Designing an antibody Fv against acyl carrier protein

The target was acyl carrier protein (ACP) from Mycoplasmopsis: MNTREIIIKKLQNLTKVKFNEDSLLEDLKIDSLDLAELIIEAEQAFEISIDDNKLNDVKTVKDVILLIENSN

The starting Fv, numbered sequentially along each chain, was: VH: QVQLVQSGAEVKKPGASVKVSCKASGYTFTDYAIHWVRQAPGQGLEWMGYIFPRWDLIKYHQNFKDRVTMTRDTSISTAYMELSRLRSDDTAVYYCARDDWTNGRWAGMAYWGQGTTVTVSS VL: DIVMSQSPSSLSASVGDRVTITCKSSQSIYKSNRGNNLLAWYQQKPGKSPKLLIYWASTRFSGVPDRFSGSGSGTDFTLTISSLQPEDFATYYCQQYGSDSTFGQGTKLEIK

Co-folded model of the target and the binder:
Amino acid sequence: MNTREIIIKKLQNLTKVKFNEDSLLEDLKIDSLDLAELIIEAEQAFEISIDDNKLNDVKTVKDVILLIENSN
Amino acid sequence: QVQLVQSGAEVKKPGASVKVSCKASGYTFTDYAIHWVRQAPGQGLEWMGYIFPRWDLIKYHQNFKDRVTMTRDTSISTAYMELSRLRSDDTAVYYCARDDWTNGRWAGMAYWGQGTTVTVSS
Amino acid sequence: DIVMSQSPSSLSASVGDRVTITCKSSQSIYKSNRGNNLLAWYQQKPGKSPKLLIYWASTRFSGVPDRFSGSGSGTDFTLTISSLQPEDFATYYCQQYGSDSTFGQGTKLEIK
Repeated sequence: MNTREIIIKKLQNLTKVKFNEDSLLEDLKIDSLDLAELIIEAEQAFEISIDDNKLNDVKTVKDVILLIENSN
Repeated sequence: QVQLVQSGAEVKKPGASVKVSCKASGYTFTDYAIHWVRQAPGQGLEWMGYIFPRWDLIKYHQNFKDRVTMTRDTSISTAYMELSRLRSDDTAVYYCARDDWTNGRWAGMAYWGQGTTVTVSS
Repeated sequence: DIVMSQSPSSLSASVGDRVTITCKSSQSIYKSNRGNNLLAWYQQKPGKSPKLLIYWASTRFSGVPDRFSGSGSGTDFTLTISSLQPEDFATYYCQQYGSDSTFGQGTKLEIK
């Protein structure tokens, strides 16, 4: 299962709102702690470490996917 | 023995700013969110926002977002809350509290600082 | 904002009584990924910081006596003290943290 599929599945567990890659996390009711939880789970699943400075610009579903993919 | 120790009481005039510190010990500071909650005299608890120190992830309550800044210094395990353009109705006890992390999920605010009294008077 | 409505606002009871405090949210605070209602209960005594009693609506925090229990789902939540003790004089707050966080207005418990 690729990174994109895993992240989309995790996001589906965090929101009841239907979304696509252009959707804003804010519109999905995903706040900063939900994002932290998702990233921690992804770090464990992919055995990666996300840089401390990379999260300030994450706004969309696509941003989350690219953040994880670029660290894999 | 998780401990949160806050800075001392402050007396301020309307229009000023206040910066309250919250020094954490007994755990890995970067792994847990710090919330800020205030309580006006004789009133209930009012959530102001949180910071997750590892990634500087912040959420402010809408009532405060134009006046509050939450920061941290990971080198000294300390969180800060600064409230600007103070009004008399900002007089309150300000608490920091650590969100608990259990079974891979945020739980409740299990550990609280002692509170910092901020008095805003002319 | 999700509004948390607590009732009653104050309450008097005797030692040994069963006490029930309710909390209603203006919308569901359930997070589907763990089946958890993101609701907590706190006890606060005058001049003291709040203490966590219950999280995830029904899980007791470590060291909390088993006379405290939480129940409910979706929008309707209850804190129960099964046999009230003299040290239970306090104000009790519910809190939702499924969205931004909000507290109920509090319930002051007085022992008669």

Every structure and binding outcome described here was computed, not measured.

The first variant combined VH Y50N and VH I58L. VH Y50 lay against target S32 and L33 and hydrogen-bonded to their backbone, while VH I58 only grazed S32. The predicted verdict was steady binding relative to the template, meaning the best design so far, which therefore stayed in place. VH N50 hydrogen-bonded to target S32, and VH L57 moved from target S32 to L35, perhaps offsetting the lost packing on L33.

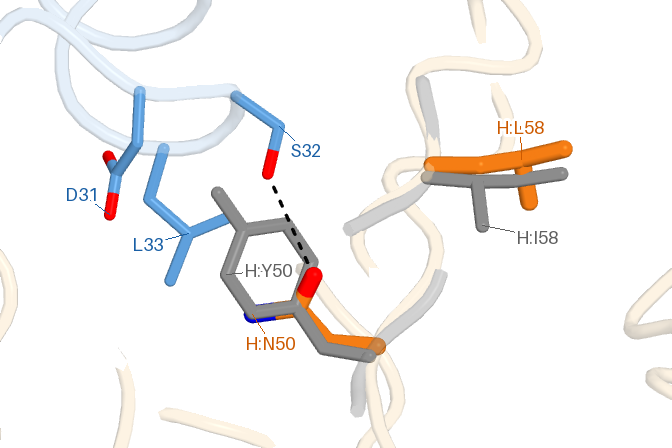
VH Y50N and VH I58L near target D31, S32 and L33, with old side chains gray, new ones orange and target residues blue. Dashes in these pictures mark polar contacts in a single prediction; only those that persist from model to model count as bonds in the text.

VH R54Y replaced an arginine that formed salt bridges with target E43 and D52. Carrying this edit, the binder was predicted to bind far worse than the template. No reliable pose emerged, but a neutral tyrosine cannot make those salt bridges, which probably explains the loss.

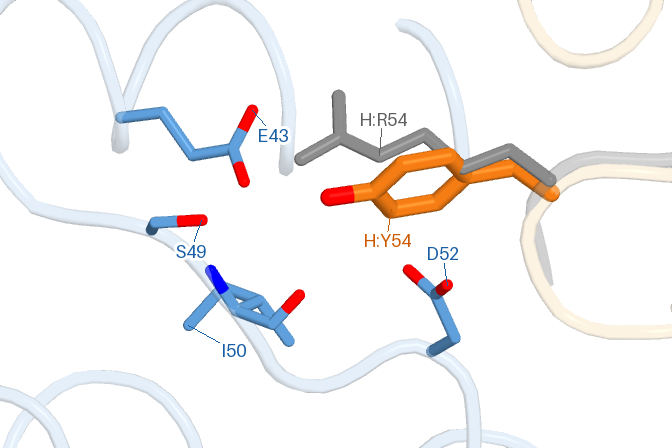
VH R54Y, overlaid on the template's pose, near target E43 and D52.

VL T59N and VL S99W changed a threonine with no stable target contact and a serine that brushed target D31. This variant was expected to bind about as tightly as the template and was not kept. Neither new residue settled against the target, so the large indole apparently added no useful surface.

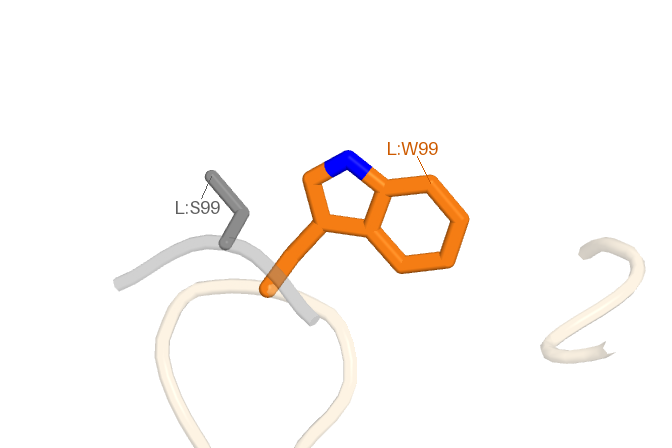
VL S99W, with no target residue close enough to show.

VH F52T came with VH I58F. VH F52 rested on target L33 and A36, and VH I58 scarcely reached target S32. The model indicated greatly impaired binding and gave no dependable pose. Threonine may be too small and polar to cover that nonpolar patch, although the two edits were not separated.

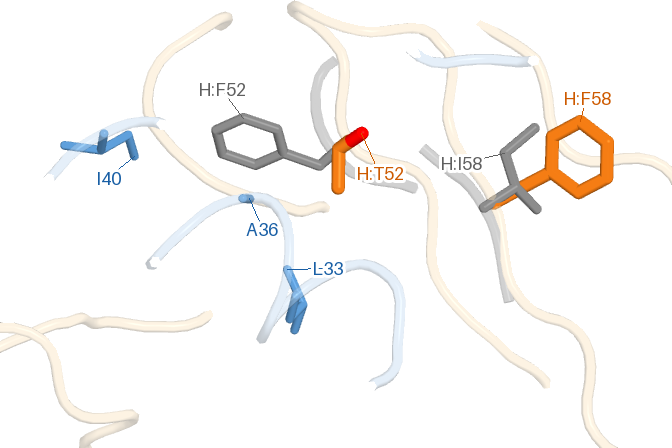
VH F52T and VH I58F, overlaid on the template's pose, near target L33, A36 and I40.

VH F52R and VH R54S replaced both the ring on target L33 and A36 and the arginine paired with target E43 and D52. The variant showed sharply reduced predicted binding and could not be placed with confidence. Putting a charge over nonpolar residues and removing one beside two carboxylates could each have contributed.

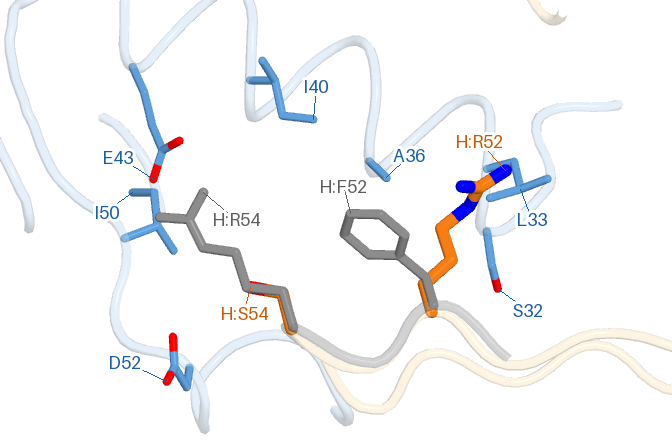
VH F52R and VH R54S, overlaid on the template's pose, near target L33, A36, E43 and D52.

VH Y50W and VL N33W enlarged the tyrosine on target S32 and L33 and an asparagine lying against target N13 and L14. The computed verdict was worsened binding. With no trustworthy pose, crowding by either tryptophan was only a possible explanation.

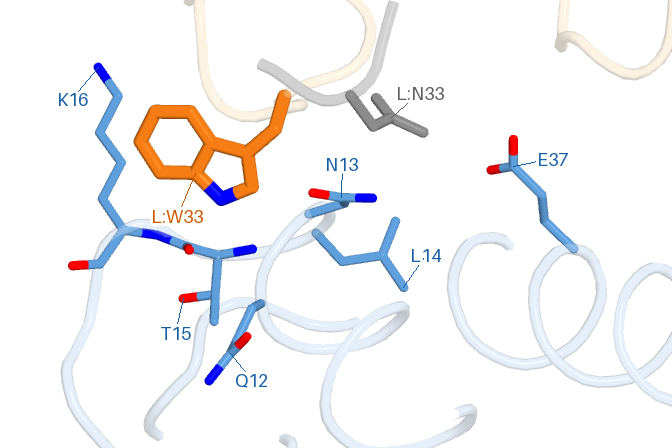
VL N33W, overlaid on the template's pose, near target N13, L14 and E37.

VH R54Y was next paired with VH L57Y. The arginine bridged to target E43 and D52, and the leucine touched target S32, A36 and L55. With both tyrosines, the binder was predicted to bind far worse than the template, and its pose was uncertain. VH R54Y alone had already caused a large loss, so little could be learned about VH L57Y.

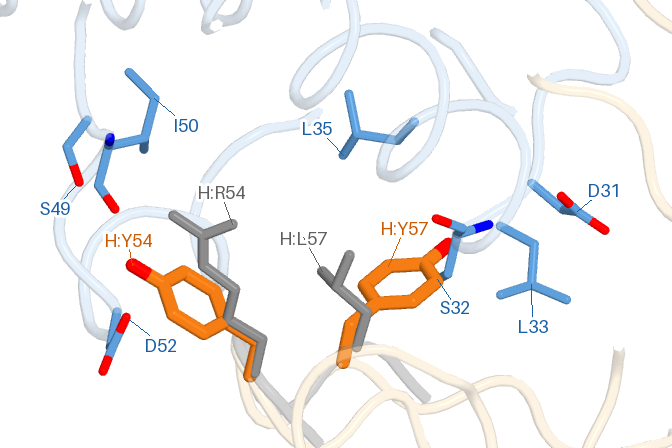
VH R54Y and VH L57Y, overlaid on the template's pose, near target S32, L35 and D52.

VH W106R replaced a CDR-H3 tryptophan that lay on target L33 and hydrogen-bonded to its backbone. This variant was expected to bind more tightly, and it became the template. The arginine still touched target L33, but the pose shifted. VH D31 and VH F52 reached target I40, and VH D31 hydrogen-bonded to target Q44, while VH Y50 lost its bonds to the target backbone. A flexible, positive side chain plausibly suited a site where target L33 neighbors the acidic D34 and E37.

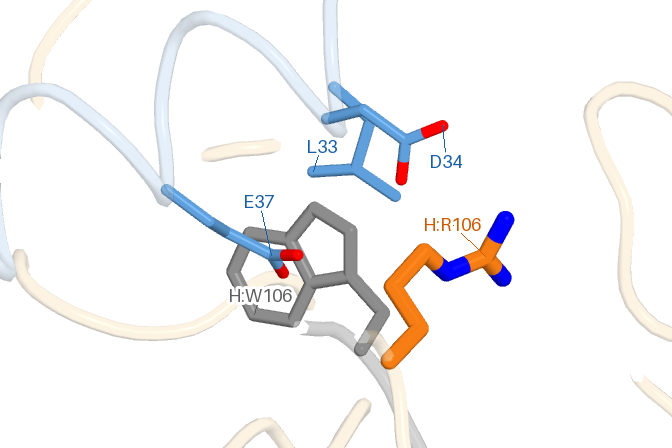
VH W106R near target L33, D34 and E37, with the previous binder overlaid on the new pose.

VL T59N was then made alone, at a position still lacking stable target contact. The model indicated impaired binding. The asparagine did not engage the target either, but VH N103 lost a backbone hydrogen bond to target E41, and VL Y30 left target K16. Local contacts did not explain this, or why the edit had been tolerated alongside VL S99W in the earlier template.

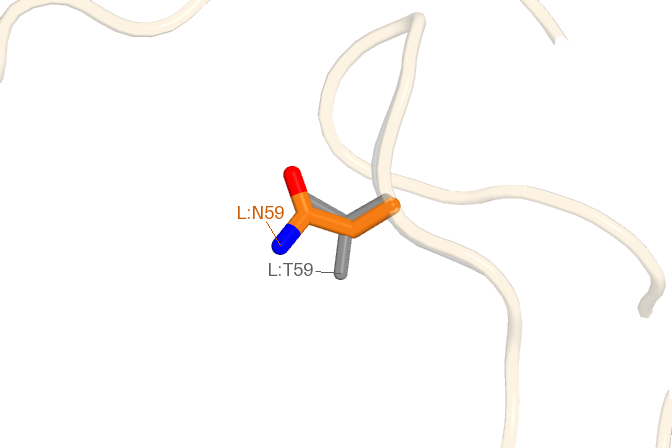
VL T59N, with the previous binder overlaid on the new pose and no target residue nearby.

VL G98L added a side chain to a CDR-L3 position that had no lasting contact with the target. The variant showed essentially unchanged predicted binding and was set aside. The leucine made no lasting contact either, which suggested spare room but nothing to grip.

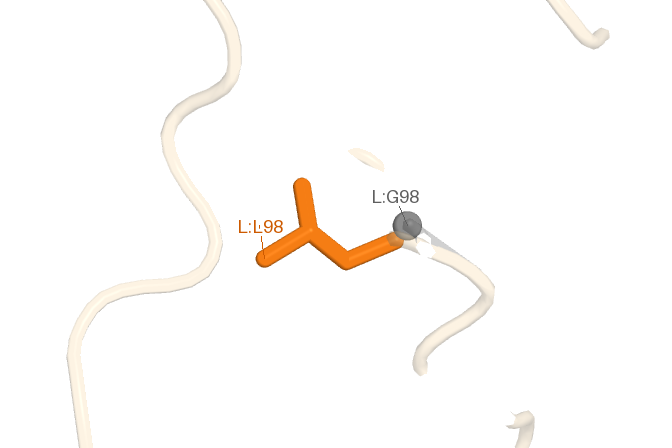
VL G98L, with no target residue within drawing range.

VL R34Y was combined with VL G98L. The arginine touched and hydrogen-bonded to target N13, while the glycine had no regular partner. The predicted verdict was improved binding, and both edits entered the template. VL Y34 lay against target E37 and hydrogen-bonded to it. The pose shifted again, restoring the bond from VH Y50 to the backbone of target L33 and releasing VH D31 from target I40 and Q44. Since VL G98L alone had been neutral, the tyrosine probably drove the gain, its hydroxyl being a good donor for a carboxylate.

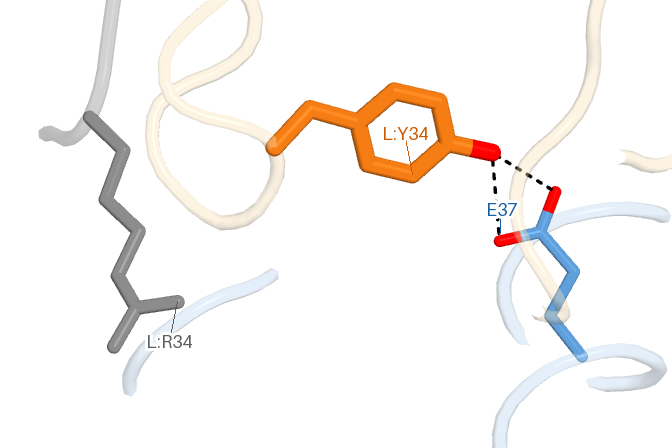
VL R34Y beside target E37, with the previous binder overlaid on the new pose.

VH W55V came with VL S99R. The tryptophan contacted target A36, I39, I40, I50, D52 and L55 and hydrogen-bonded to D52, and the serine now hydrogen-bonded to target D31. Carrying these edits, the binder was predicted to bind far worse than the template. The valine reached only target L55, and the arginine touched target D31 without the hydrogen bond. Uncovering the hydrophobic patch seemed the likelier cause, but neither edit was tested alone.

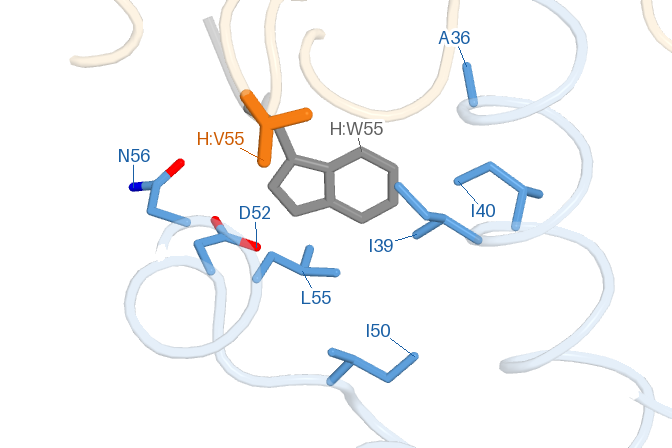
VH W55V among target A36, I39, I40, I50, D52 and L55.

VH F52W enlarged the ring that now covered target L33, A36 and I40. This variant was expected to bind much more weakly than the template, and no convincing pose was found. Together with the threonine and arginine variants, which both carried second edits, this suggested a snug nonpolar site sized for phenylalanine.

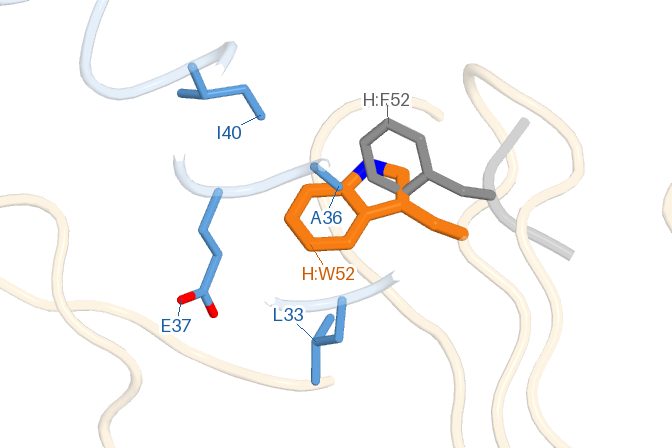
VH F52W near target L33, A36, E37 and I40.

VH W101L and VH A110G changed a tryptophan resting on target E37 and I40 and an alanine without stable target contact. The model indicated improved binding, and both edits joined the template. Neither new residue held a steady contact, so the contacts did not explain the gain. A less bulky CDR-H3 may have settled more easily, but neither edit could be credited alone.

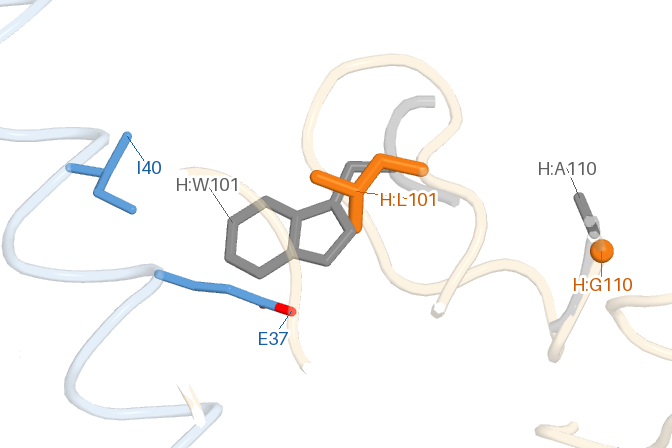
VH W101L and VH A110G near target E37 and I40.

VH R54K kept the positive charge of the arginine that bridged target E43 and D52. The variant showed reduced predicted binding. Lysine retained only the bridge to E43. Charge alone thus seemed insufficient, probably because arginine's broad guanidinium group can span two carboxylates more readily than a single amine can.

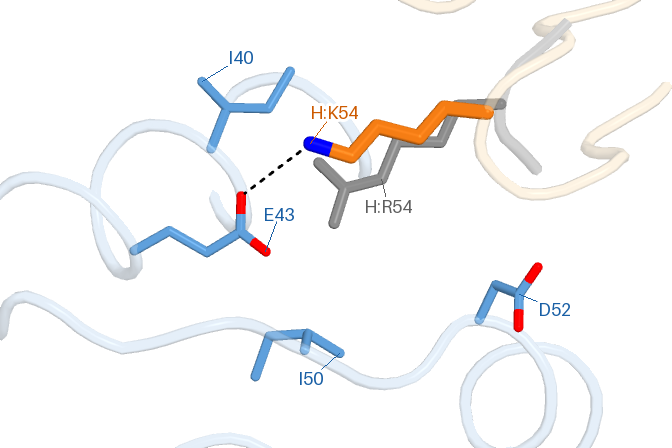
VH R54K near target I40, E43, I50 and D52.

VL K31R made the opposite exchange, at a lysine paired with target D34. The computed verdict was greatly worsened binding. The arginine bridged both target D34 and E37, but VL S99 lost its hydrogen bond and packing with target D31. The extra salt bridge may have disturbed its neighbors, although the contacts hardly accounted for so large a loss.

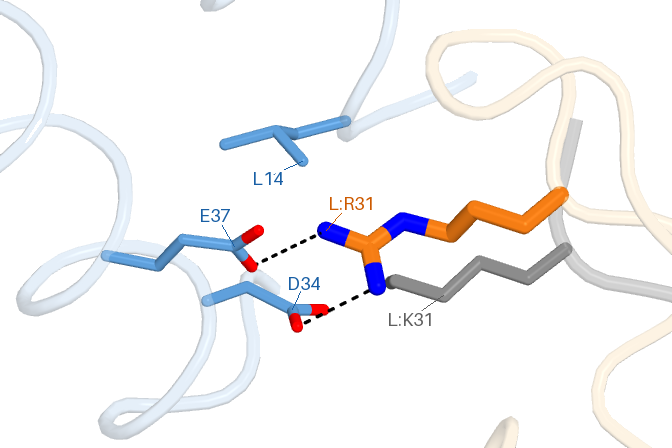
VL K31R near target L14, D34 and E37.

VH D100Q and VL N36K changed two residues with no persistent target contact. Carrying both, the binder was predicted to bind worse than the template. Neither new residue engaged the target, and among several rearrangements VH R54 lost its salt bridge to target D52. The effect was presumably indirect, perhaps through altered loop shape, and could not be assigned to one edit.

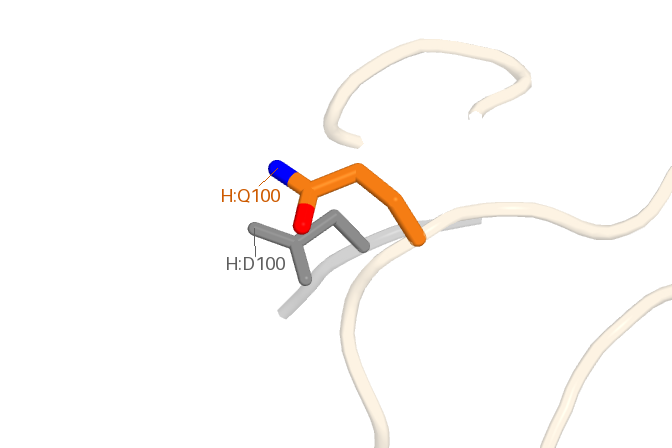
VH D100Q, with no target residue near enough to draw.

The best design carried VH W101L, VH W106R, VH A110G, VL R34Y and VL G98L. It was predicted to bind far better than the starting Fv, with moderate confidence in the modelled interface. Its sequence was: VH: QVQLVQSGAEVKKPGASVKVSCKASGYTFTDYAIHWVRQAPGQGLEWMGYIFPRWDLIKYHQNFKDRVTMTRDTSISTAYMELSRLRSDDTAVYYCARDDLTNGRRAGMGYWGQGTTVTVSS VL: DIVMSQSPSSLSASVGDRVTITCKSSQSIYKSNYGNNLLAWYQQKPGKSPKLLIYWASTRFSGVPDRFSGSGSGTDFTLTISSLQPEDFATYYCQQYLSDSTFGQGTKLEIK

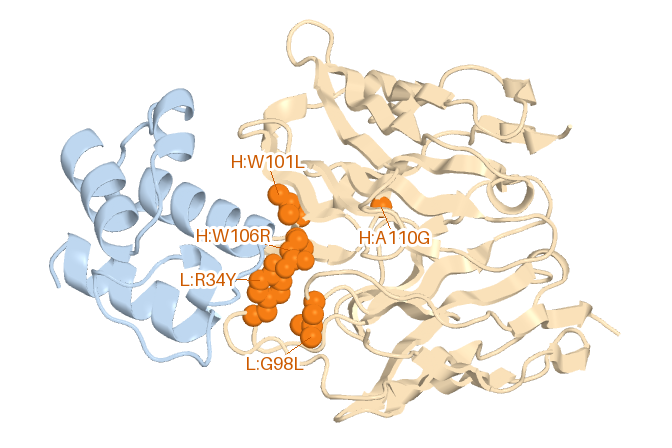
The whole final complex, with the target pale blue, the binder pale orange and side chains that differ from the start as orange spheres.

The predictions favored a binder that covered this target's nonpolar helical surface and paired with the acids around it. At the center, they favored phenylalanine at VH 52, over target L33, A36 and I40, and tryptophan at VH 55, over target A36, I39, I40 and L55. VH A33 and VH Y50 also lay against target L33, although a variant with asparagine at VH 50 was tolerated.

Around that core, they favored arginine at VH 54 for target E43 and D52, arginine at VH 106, which in the final model bridged target D34 and E37, lysine at VL 31 for target D34, and tyrosine at VL 34 for target E37. VH Y50, VH K59 and VL S99 supplied polar partners for target D31, and the slimmer pair of VH L101 and VH G110 was preferred in CDR-H3.

The predictions argued against resizing VH F52, shrinking VH W55, neutralizing VH R54 or making the binder more positive where no target acid was engaged. They also disfavored exchanging lysine and arginine at VH 54 and VL 31, where the shape of the side chain appeared to matter as well as its charge.